Side-chain replacements in a minibinder against N-alpha-acetyltransferase 20

The target was N-alpha-acetyltransferase 20: MQYLAHWPEYFQIAESPQGHVMGYIMGKAEGNSDNWHGHVTALSVAPEYRKLGLAAKLMNTLEEVSERKRCFFVDLFVRVSNQVAVDIYRKLGYTIYRVVLEYYAGEKDEDAYDMRKALSRDVDGKSVIPLQHPVRPEDLE

The starting design was an 88-residue minibinder: DEELSPEEKAELQRLGEAFARYLRNSRELHYGGFVLPGFSFTETARVHAAAVAVAELGVESLSPEQQRFALRSLRKLAESPEYAKHFR

Co-folded model of the target and the binder:
Amino acid sequence: MQYLAHWPEYFQIAESPQGHVMGYIMGKAEGNSDNWHGHVTALSVAPEYRKLGLAAKLMNTLEEVSERKRCFFVDLFVRVSNQVAVDIYRKLGYTIYRVVLEYYAGEKDEDAYDMRKALSRDVDGKSVIPLQHPVRPEDLE
Amino acid sequence: DEELSPEEKAELQRLGEAFARYLRNSRELHYGGFVLPGFSFTETARVHAAAVAVAELGVESLSPEQQRFALRSLRKLAESPEYAKHFR
């Protein structure tokens, strides 16, 4: 498995024995105090390697790194229209924490789900209690 | 010799930032499995990672070989009909 330089723990590439990339995940740790968390920047799985549980393995690796860094939760932003990804993240224990209005720019702007999964440091699960109303991108912490 | 010139590093920074910005808006970031035109999935994964690293950490976060691969790849995308507009 090859890693990129600065954040090797958060950049994970799954390779076949022949050296072909089967999938990859990229992320980072960010935030302060009770907002210290892991963030999934990207998760991709090659179509021919799907249904092998690779997405779950990649996400679990990022979550384990985040646990070692004493993060409270892991989050990600995903287009509300990307129901395939939303369903996958729900199966992996992620819940919709809030909606971020017009997070994605385009011909027609699109909202994001801010999805979260609490880690062991968040004993009471406070980081994943859903917010009651949407927020705007400029109001993100 | 192997190192990019300062001008080439500046170009890599600009192209990497542009591509990372495009990818931030893409469905492809989450379970997409996309393959860029003219690239294998392996190459797509590597140019994707390089662009994110450039945007978040700067060009010097990449090895000289990674820098050359990333610049060559991003130039190819910037010239492609499908992606050129995302680099202007």
């Amino acid at each position: 498995m090859q890693y990129l330089a600065h954040w090797p723990e958060y950049f994970q590439i799954a390779e076949s024995p022949q050296g072909h990339v089967m999938g990859y995940i990229m992320g980072k740790a960010e935030g302060n105090s009770d907002n210290w968390h892991g963030h999934v920047t990207a998760l991709s799985v090659a179509p021919e390697y799907r249904k092998l549980g690779l997405a779950a393995k990649l996400m679990n690796t990022l979550e384990e790194v985040s646990e070692r860094k004493r993060c409270f939760f892991v989050d990600l932003f995903v287009r509300v229209s990307n129901q395939v990804a939303v369903d996958i993240y729900r199966k992996l224990g992620y819940t919709i924490y809030r909606v971020v209005l017009e997070y994605y720019a385009g011909e027609k702007d699109e909202d994001a789900y801010d999805m979260r999964k609490a880690l062991s440091r968040d004993v009471d699960g406070k980081s994943v209690i859903p917010l009651q109303h949407p927020v705007r991108p400029e109001d993100l912490e | 010799d192997e190192e990019l010139s300062p001008e080439e590093k500046a170009e890599l920074q600009r192209l990497g930032e542009a591509f990372a910005r495009y990818l931030r808006n893409s469905r492809e970031l989450h379970y997409g499995g996309f393959v860029l035109p003219g690239f294998s999935f392996t190459e797509t994964a590597r140019v994707h990672a390089a662009a994110v690293a450039v945007a978040e950490l700067g060009v010097e976060s990449l090895s000289p070989e990674q820098q050359r691969f990333a610049l060559r790849s991003l130039r190819k995308l910037a010239e492609s009909p499908e992606y050129a507009k995302h680099f202007r």

At the start, the binder met the target mainly through a loop and a helix. The loop after its first helix ran along the target strand carrying Leu43 and Ser44 and reached toward target Ile88 and Tyr89. Its second helix lay across a largely hydrophobic surface formed by target Val21, Gly23, Tyr24 and Met26, with the charged Glu15 and Lys28 nearby. All structures and binding effects here were computed rather than measured, and they may be mistaken.

1. N25L replaced an asparagine in the binder's first helix whose backbone hydrogen-bonded to target Arg79. The replacement was predicted to leave binding essentially unchanged. Leu25 found no lasting partner, and the salt bridge from binder Glu56 to target Lys28 also disappeared, which suggested that neither polar contact contributed much. The starting sequence remained the working design.

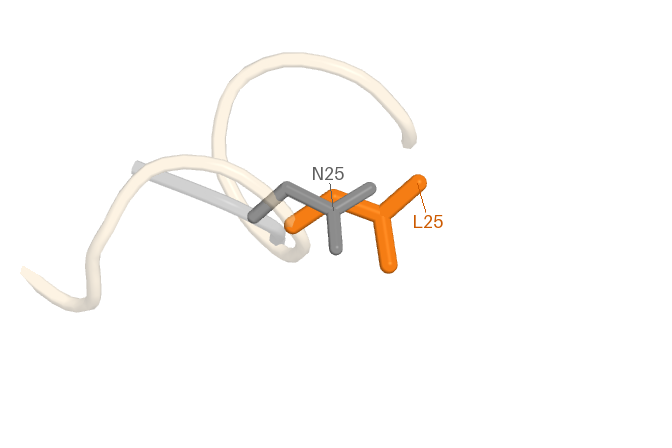
N25L is shown with the old binder laid onto the new pose, the old side chain gray and the new one orange; target residues, blue in other close-ups, are too distant to appear. These views use one predicted model apiece and draw its polar contacts as dashes; the discussion ignores those that don't recur across predictions.

2. F41E, T42V, A45F and Q66M were introduced together. Binder Phe41 had rested against target Val21, Gly23, Tyr24 and Ser44 through Ala46. Thr42 had hydrogen-bonded to the target's Val21 backbone, Ala45 had sat against target Val21 and Tyr24, and Gln66 had grazed target Leu4. The design became a weaker binder in the prediction and was dropped. In a different pose, Phe45 occupied the former Phe41 patch, Glu41 paired with target Arg50, Val42 met target Pro47 and Glu48, and Met66 had no steady partner. The binder may have moved to keep an aromatic ring on that patch, though no single replacement could be blamed.

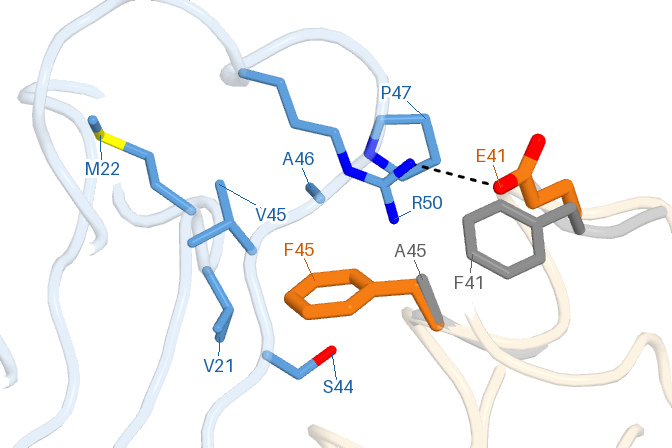
A45F and F41E are shown near target Val21, Ala46, Pro47 and Arg50, with the old binder laid onto the new pose.

3. The next design combined E28A, F34Y, F41H and E56M. In the binder's loop, Glu28 had brushed target Leu43, and Phe34 target Tyr24 and Ser44. Phe41 had covered its hydrophobic patch, and Glu56 had paired with target Lys28. The predicted effect on binding was strongly negative, and the design was discarded. The binder could not be placed reliably, so contacts offered no explanation, although a more polar ring at position 41 was a plausible contributor.

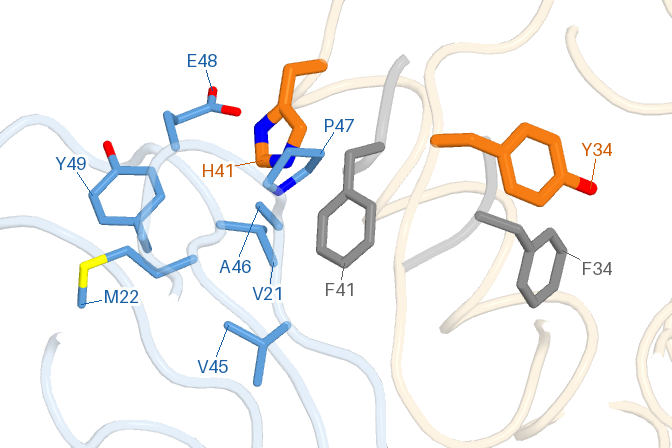
F41H and F34Y are shown with target Val21, Met22 and Val45 through Tyr49.

4. H30E replaced a loop histidine that lay against target Leu76, Val78 and Tyr89 and made hydrogen bonds with target Phe77, Asn82 and Tyr89. With H30E, the modelled binder held the target about as firmly. Glu30 only skimmed target Leu43, and the loop traded its backbone bonds with that residue for one between binder Gly33 and target Val45. This adjustment may have offset the lost histidine contacts. The working design kept His30.

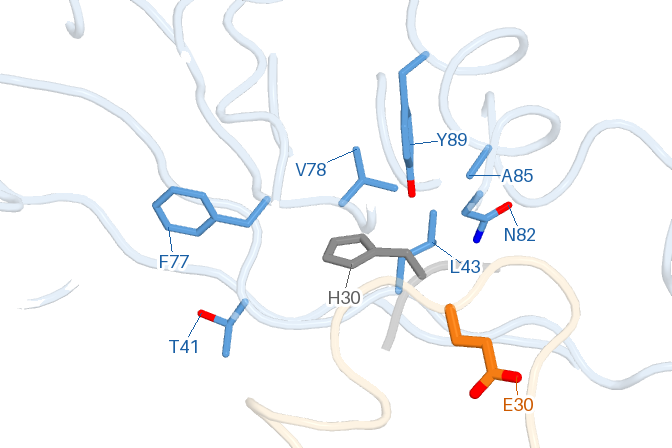
H30E is shown among target Leu43, Phe77, Val78, Asn82 and Tyr89.

5. A45I enlarged the second-helix alanine facing target Val21 and Tyr24. In this binder, the replacement reduced predicted binding and was not kept. Ile45 touched the same residues, but its neighbours suffered: Phe41 lost target Tyr24, Thr42 its hydrogen bond to target Val21, and Arg46 its salt bridge with target Glu15. The branched side chain probably propped the helix away from a closely fitting surface.

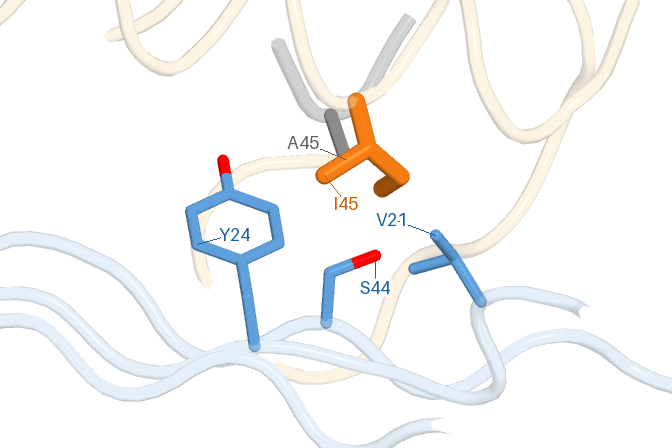
A45I is shown beside target Val21, Tyr24 and Ser44.

6. R24Y, Y31V, G32P and E56M came as a set. Binder Arg24 had leaned on target Tyr103, while Tyr31 had made backbone bonds to target Leu43 and Arg50 and nestled among target Val45, Ala55, Val84 and Ile88. Gly32 had lightly touched the same strand, and Glu56 had paired with target Lys28. The set left computed binding about where it was and was not adopted. The pose shifted, bringing Tyr24 against target Tyr3, Leu4, Met26 and Lys28, and Met56 against target Leu4 through Pro8. Val31 made a backbone bond to target Ser44, with Pro32 close by. The new packing may have balanced losses in the loop.

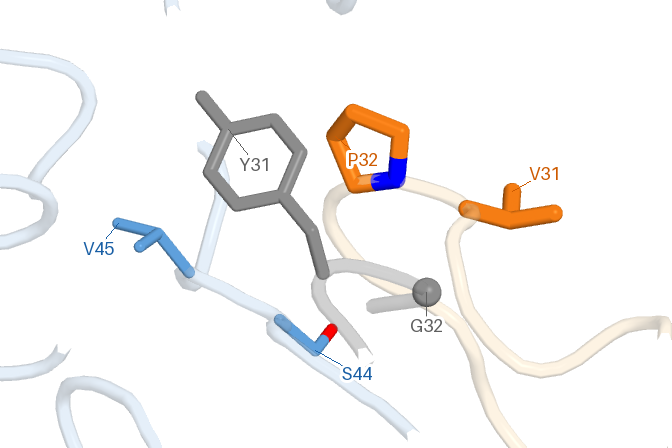
Y31V and G32P are shown by target Ser44 and Val45, with the old binder laid onto the new pose.

7. T42V exchanged a hydroxyl for a methyl group on the threonine that touched target Val21 and hydrogen-bonded to its backbone. Once it was introduced, the design was predicted to be a weaker binder, so Thr42 stayed. Val42 still touched target Val21, but the hydrogen bond was gone, as were the contact of binder Ala45 with that residue and the salt bridge of binder Arg46. Since threonine and valine are similar in shape, the polar group was probably what mattered.

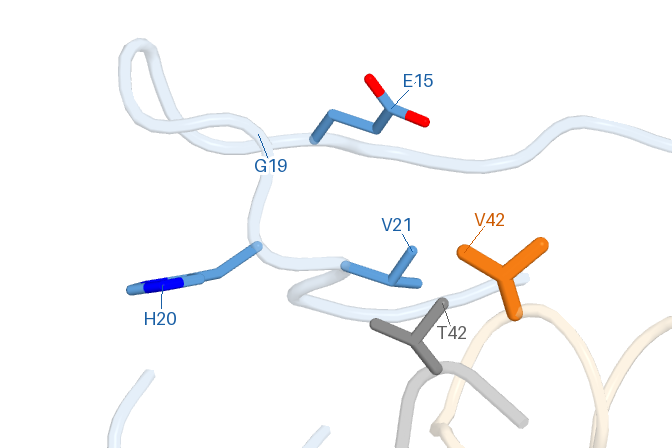
T42V is shown with target Glu15, Gly19, His20 and Val21.

8. R24S shortened the first-helix arginine that leaned on target Tyr103. Its computed effect on binding was positive, and this became the working design. In a shifted pose, Ser24 made only glancing contact with target Lys28 and Thr41. Binder Arg27 gained target Tyr104 and the backbone of binder Phe34 bonded to target Ser44, while binder Asn25 and His30 gave up some contacts. Removing a long side chain may have let the loop settle more favorably.

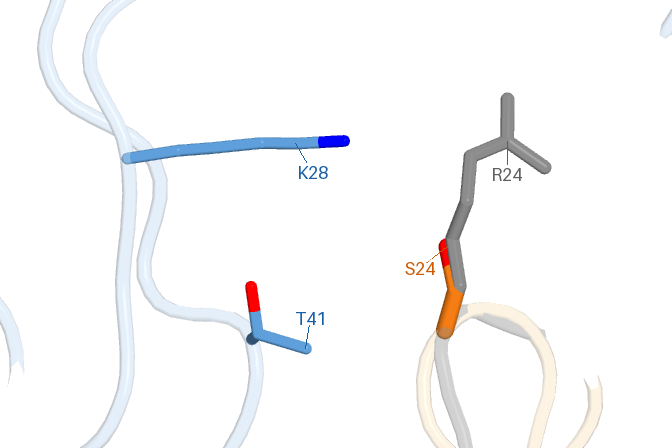
R24S is shown near target Lys28 and Thr41, with the old binder laid onto the new pose.

9. Y31V, T44Q, R46Y and E56W were tried together. Binder Tyr31 had lain against target Leu43, Val45, Ala85 and Ile88, Thr44 had grazed target Tyr24, Arg46 had paired with target Glu15, and Glu56 had no regular partner by then. With these replacements, the binder was expected to hold the target less firmly, and none was kept. Gln44 hydrogen-bonded to target Tyr24, Tyr46 met target Ile13, Val21 and Glu15, and Trp56 reached target Pro8. However, Val31 fell short of target Val45 and Ile88, and binder Phe34 lost its backbone bond. Losses in the loop perhaps outweighed the additions along the helix, but the cause was not isolated.

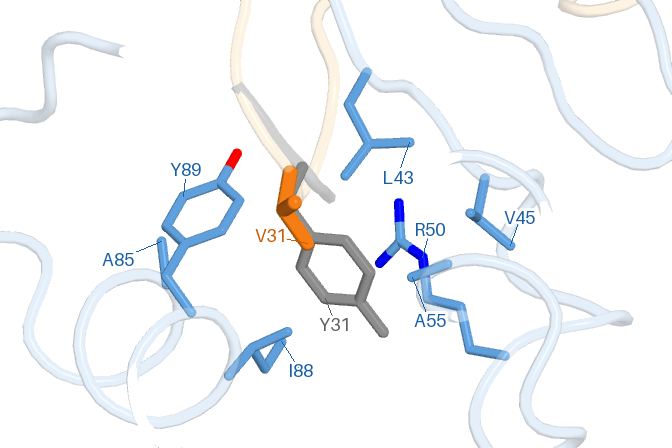
Y31V is shown among target Leu43, Val45, Ala85 and Ile88.

10. Another design carried L29T, T42D, R46Y and H48S. Binder Leu29 had touched target Ala42 and paired backbones with target Leu43. Thr42 had bonded to target Val21, Arg46 to target Glu15, and His48 to target Tyr24. In this binder, the combination boosted predicted binding, and all four replacements entered the working design. Asp42 kept the bond to the target's Val21 backbone and added target His20. Tyr46 lay on target Ile13 and Val21 while hydrogen-bonding to Glu15. Ser48 met target Phe11, binder Ala53 gained target Pro8, and Thr29 made only faint contacts. The second helix seemed better seated, though this design alone could not show which replacement was responsible.

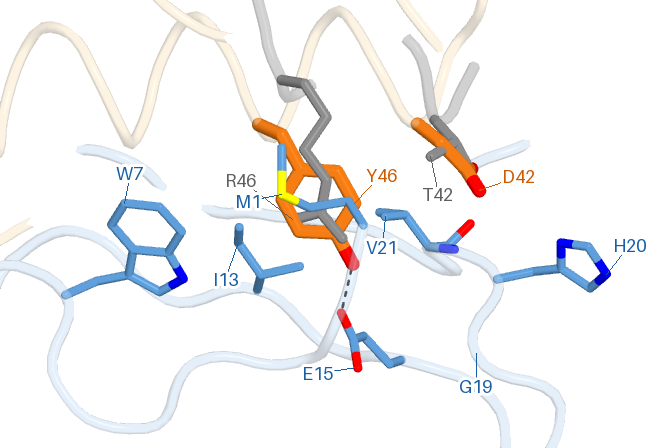
R46Y and T42D are shown with target Ile13, Glu15, His20 and Val21.

11. E79A removed a charge from the binder's third helix, where Glu79 had no persistent contact with the target. The replacement left predicted binding about the same and was not carried forward. Ala79 likewise had no partner, as suited a position away from the interface. Binder Leu62 lost its contact with target Trp7 at no evident cost.

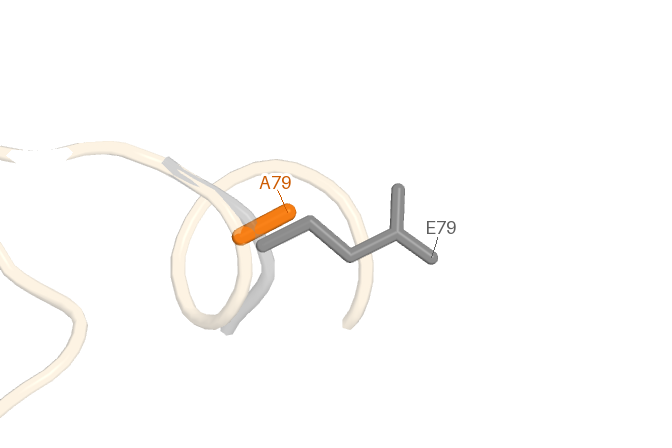
E79A is shown with no target residue near enough to be drawn.

12. Y46R restored the original arginine in place of the tyrosine touching target Ile13, Val21 and Glu15. The design became a weaker binder in the calculation, so Tyr46 stayed. Arg46 regained its salt bridge with target Glu15, bonded to the backbone of target Gly19 and still touched Val21. However, it missed target Ile13, and binder Ala53 lost target Pro8. This reversal isolated position 46 and suggested that a ring offering both packing and a hydrogen bond suited it better than a charge pair.

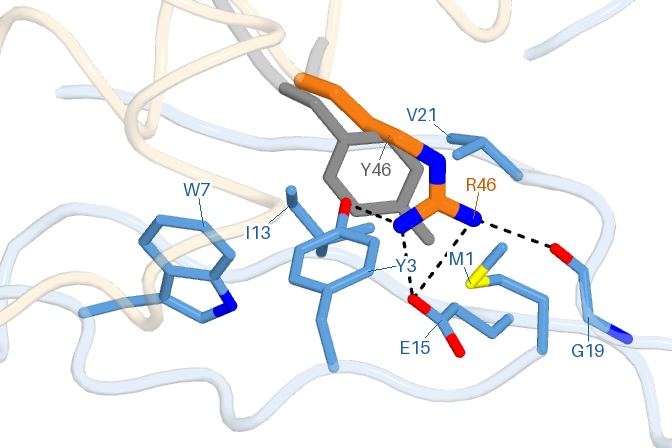
Y46R is shown near target Ile13, Glu15, Gly19 and Val21.

13. S61Y put an aromatic ring on a binder loop where serine had just reached target His6. The modelled effect on binding was about neutral, and Ser61 was retained. Tyr61 only brushed target His6, Trp7 and Pro8, so it probably buried too little surface to matter.

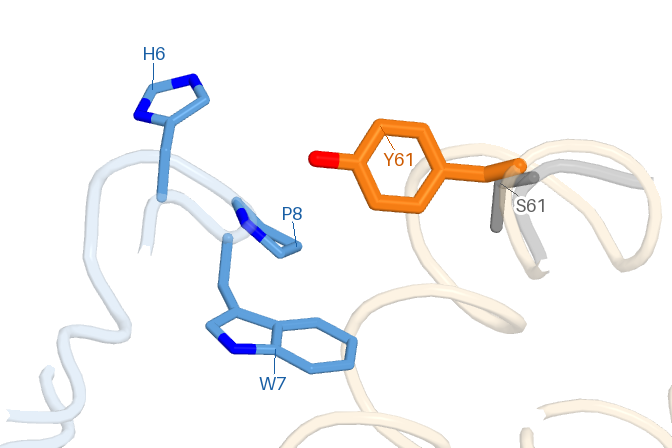
S61Y is shown beside target His6, Trp7 and Pro8.

14. F41I replaced the ring that spanned target Val21, Gly23, Tyr24 and Ser44 through Ala46. With F41I, the binder held the target less firmly in the prediction, and Phe41 stayed. Ile41 reached only target Ala46, and new contacts from binder His30 and Tyr31 did not make up the difference. Hydrophobicity alone appeared insufficient here, probably because a broad, flat ring was needed to bridge the two target strands.

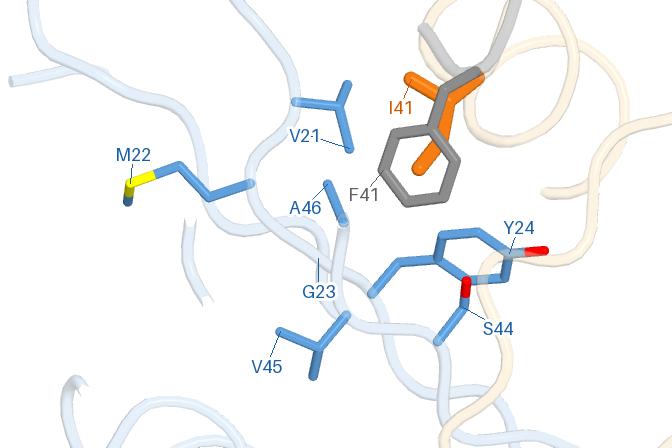
F41I is shown against target Val21 through Tyr24 and Ser44 through Ala46.

15. A45S added a hydroxyl to the alanine tucked against target Val21 and Tyr24. In this binder, the replacement sharply reduced computed binding and was rejected. Ser45 kept the same neighbours, and binder Asp42 even gained a hydrogen bond to target His20, so the contacts did not explain the loss. A likely cost was pulling a hydroxyl out of water into a hydrophobic spot without giving it a partner.

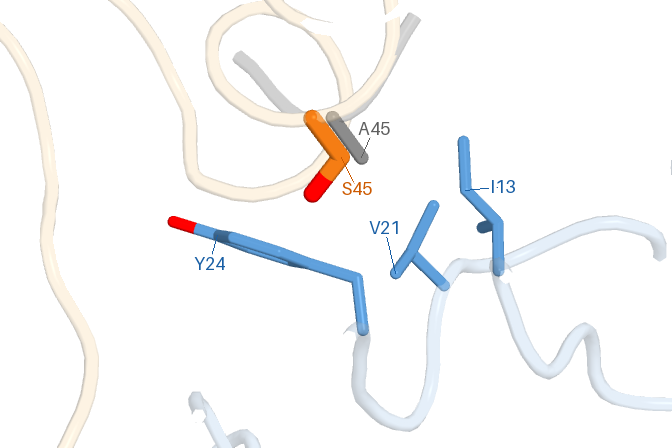
A45S is shown with target Ile13, Val21 and Tyr24.

16. A50V enlarged a second-helix alanine that had only grazed target Trp7. The replacement was predicted to weaken binding, and Ala50 was kept. Val50 pressed against that tryptophan and binder His30 gained target Tyr89, but binder Leu62 lost its own contact with Trp7. Crowding, or valine's poorer fit to a helical backbone, may have been responsible.

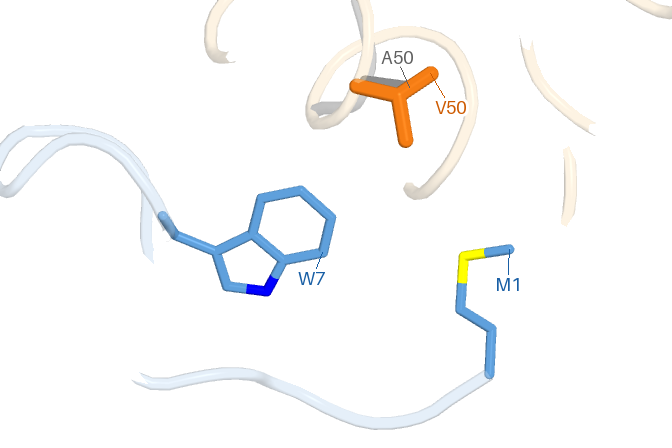
A50V is shown near target Met1 and Trp7.

17. F34Y, F41Y, A49L and E56I were made together. Binder Phe34 had bonded through its backbone to target Ser44, Phe41 had covered its usual patch, Ala49 had sat against target Trp7 and Phe11, and Glu56 had touched target Pro8. Once these were introduced, the design became a much weaker predicted binder and was set aside. The pose shifted, leaving neither new tyrosine a stable contact. Leu49 took over much of the Phe41 patch, Ile56 moved to target Leu4, Phe11 and Ile13, and binder Ser24 and Asp42 lost their hydrogen bonds. Added bulk may have pushed the helix out of register, though the individual effects could not be separated.

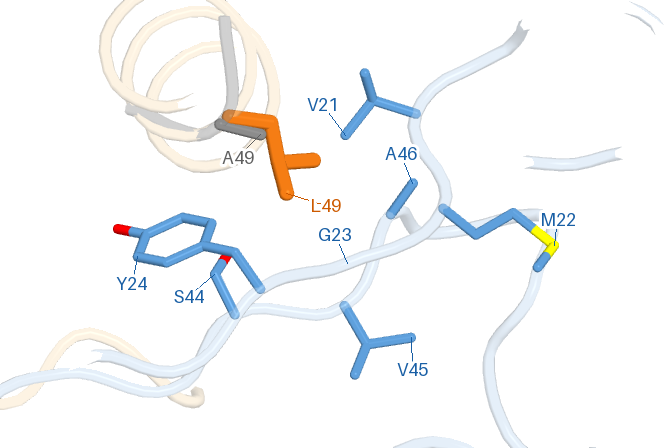
A49L is shown by target Val21, Gly23, Tyr24 and Ala46, with the old binder laid onto the new pose.

The best overall was design 10, which carried R24S, L29T, T42D, R46Y and H48S. It had a confidently modelled interface and was predicted to bind far better than the start.

Its sequence was: DEELSPEEKAELQRLGEAFARYLSNSRETHYGGFVLPGFSFDETAYVSAAAVAVAELGVESLSPEQQRFALRSLRKLAESPEYAKHFR

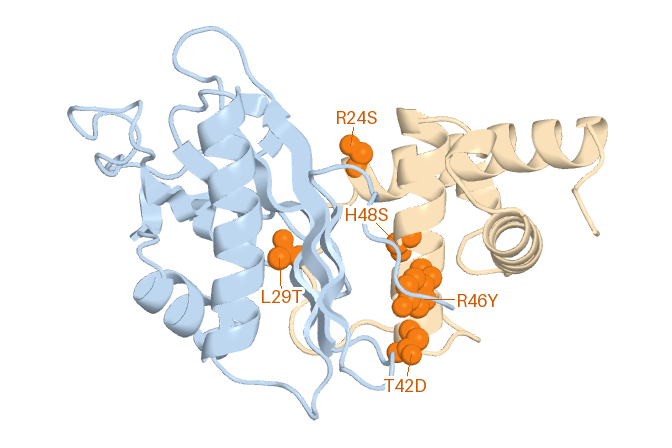
The whole final complex is shown with the target pale blue, the binder pale orange and the side chains that differ from the start as orange spheres.

For this target, the predictions favored a closely seated second helix. They preferred phenylalanine at binder position 41, spanning the strands around target Gly23 and Ser44, and a polar side chain at 42 able to bond to the target's Val21 backbone. Position 45 did best with small, nonpolar alanine, and 46 with a tyrosine that covered target Ile13 and Val21 while bonding to Glu15. Alanine was preferred to valine at 50, and serine to arginine at 24 in the first helix.

The favored loop made backbone bonds to target Leu43 and Ser44 and placed binder Tyr31 against target Ala85 and Ile88, although that tyrosine was never replaced alone. The replacements at binder positions 25, 30, 61 and 79 made little predicted difference. The predictions argued against losing the ring at 41 or the hydrogen bond at 42, against added bulk at 45 or 50, and most sharply against a hydroxyl at 45.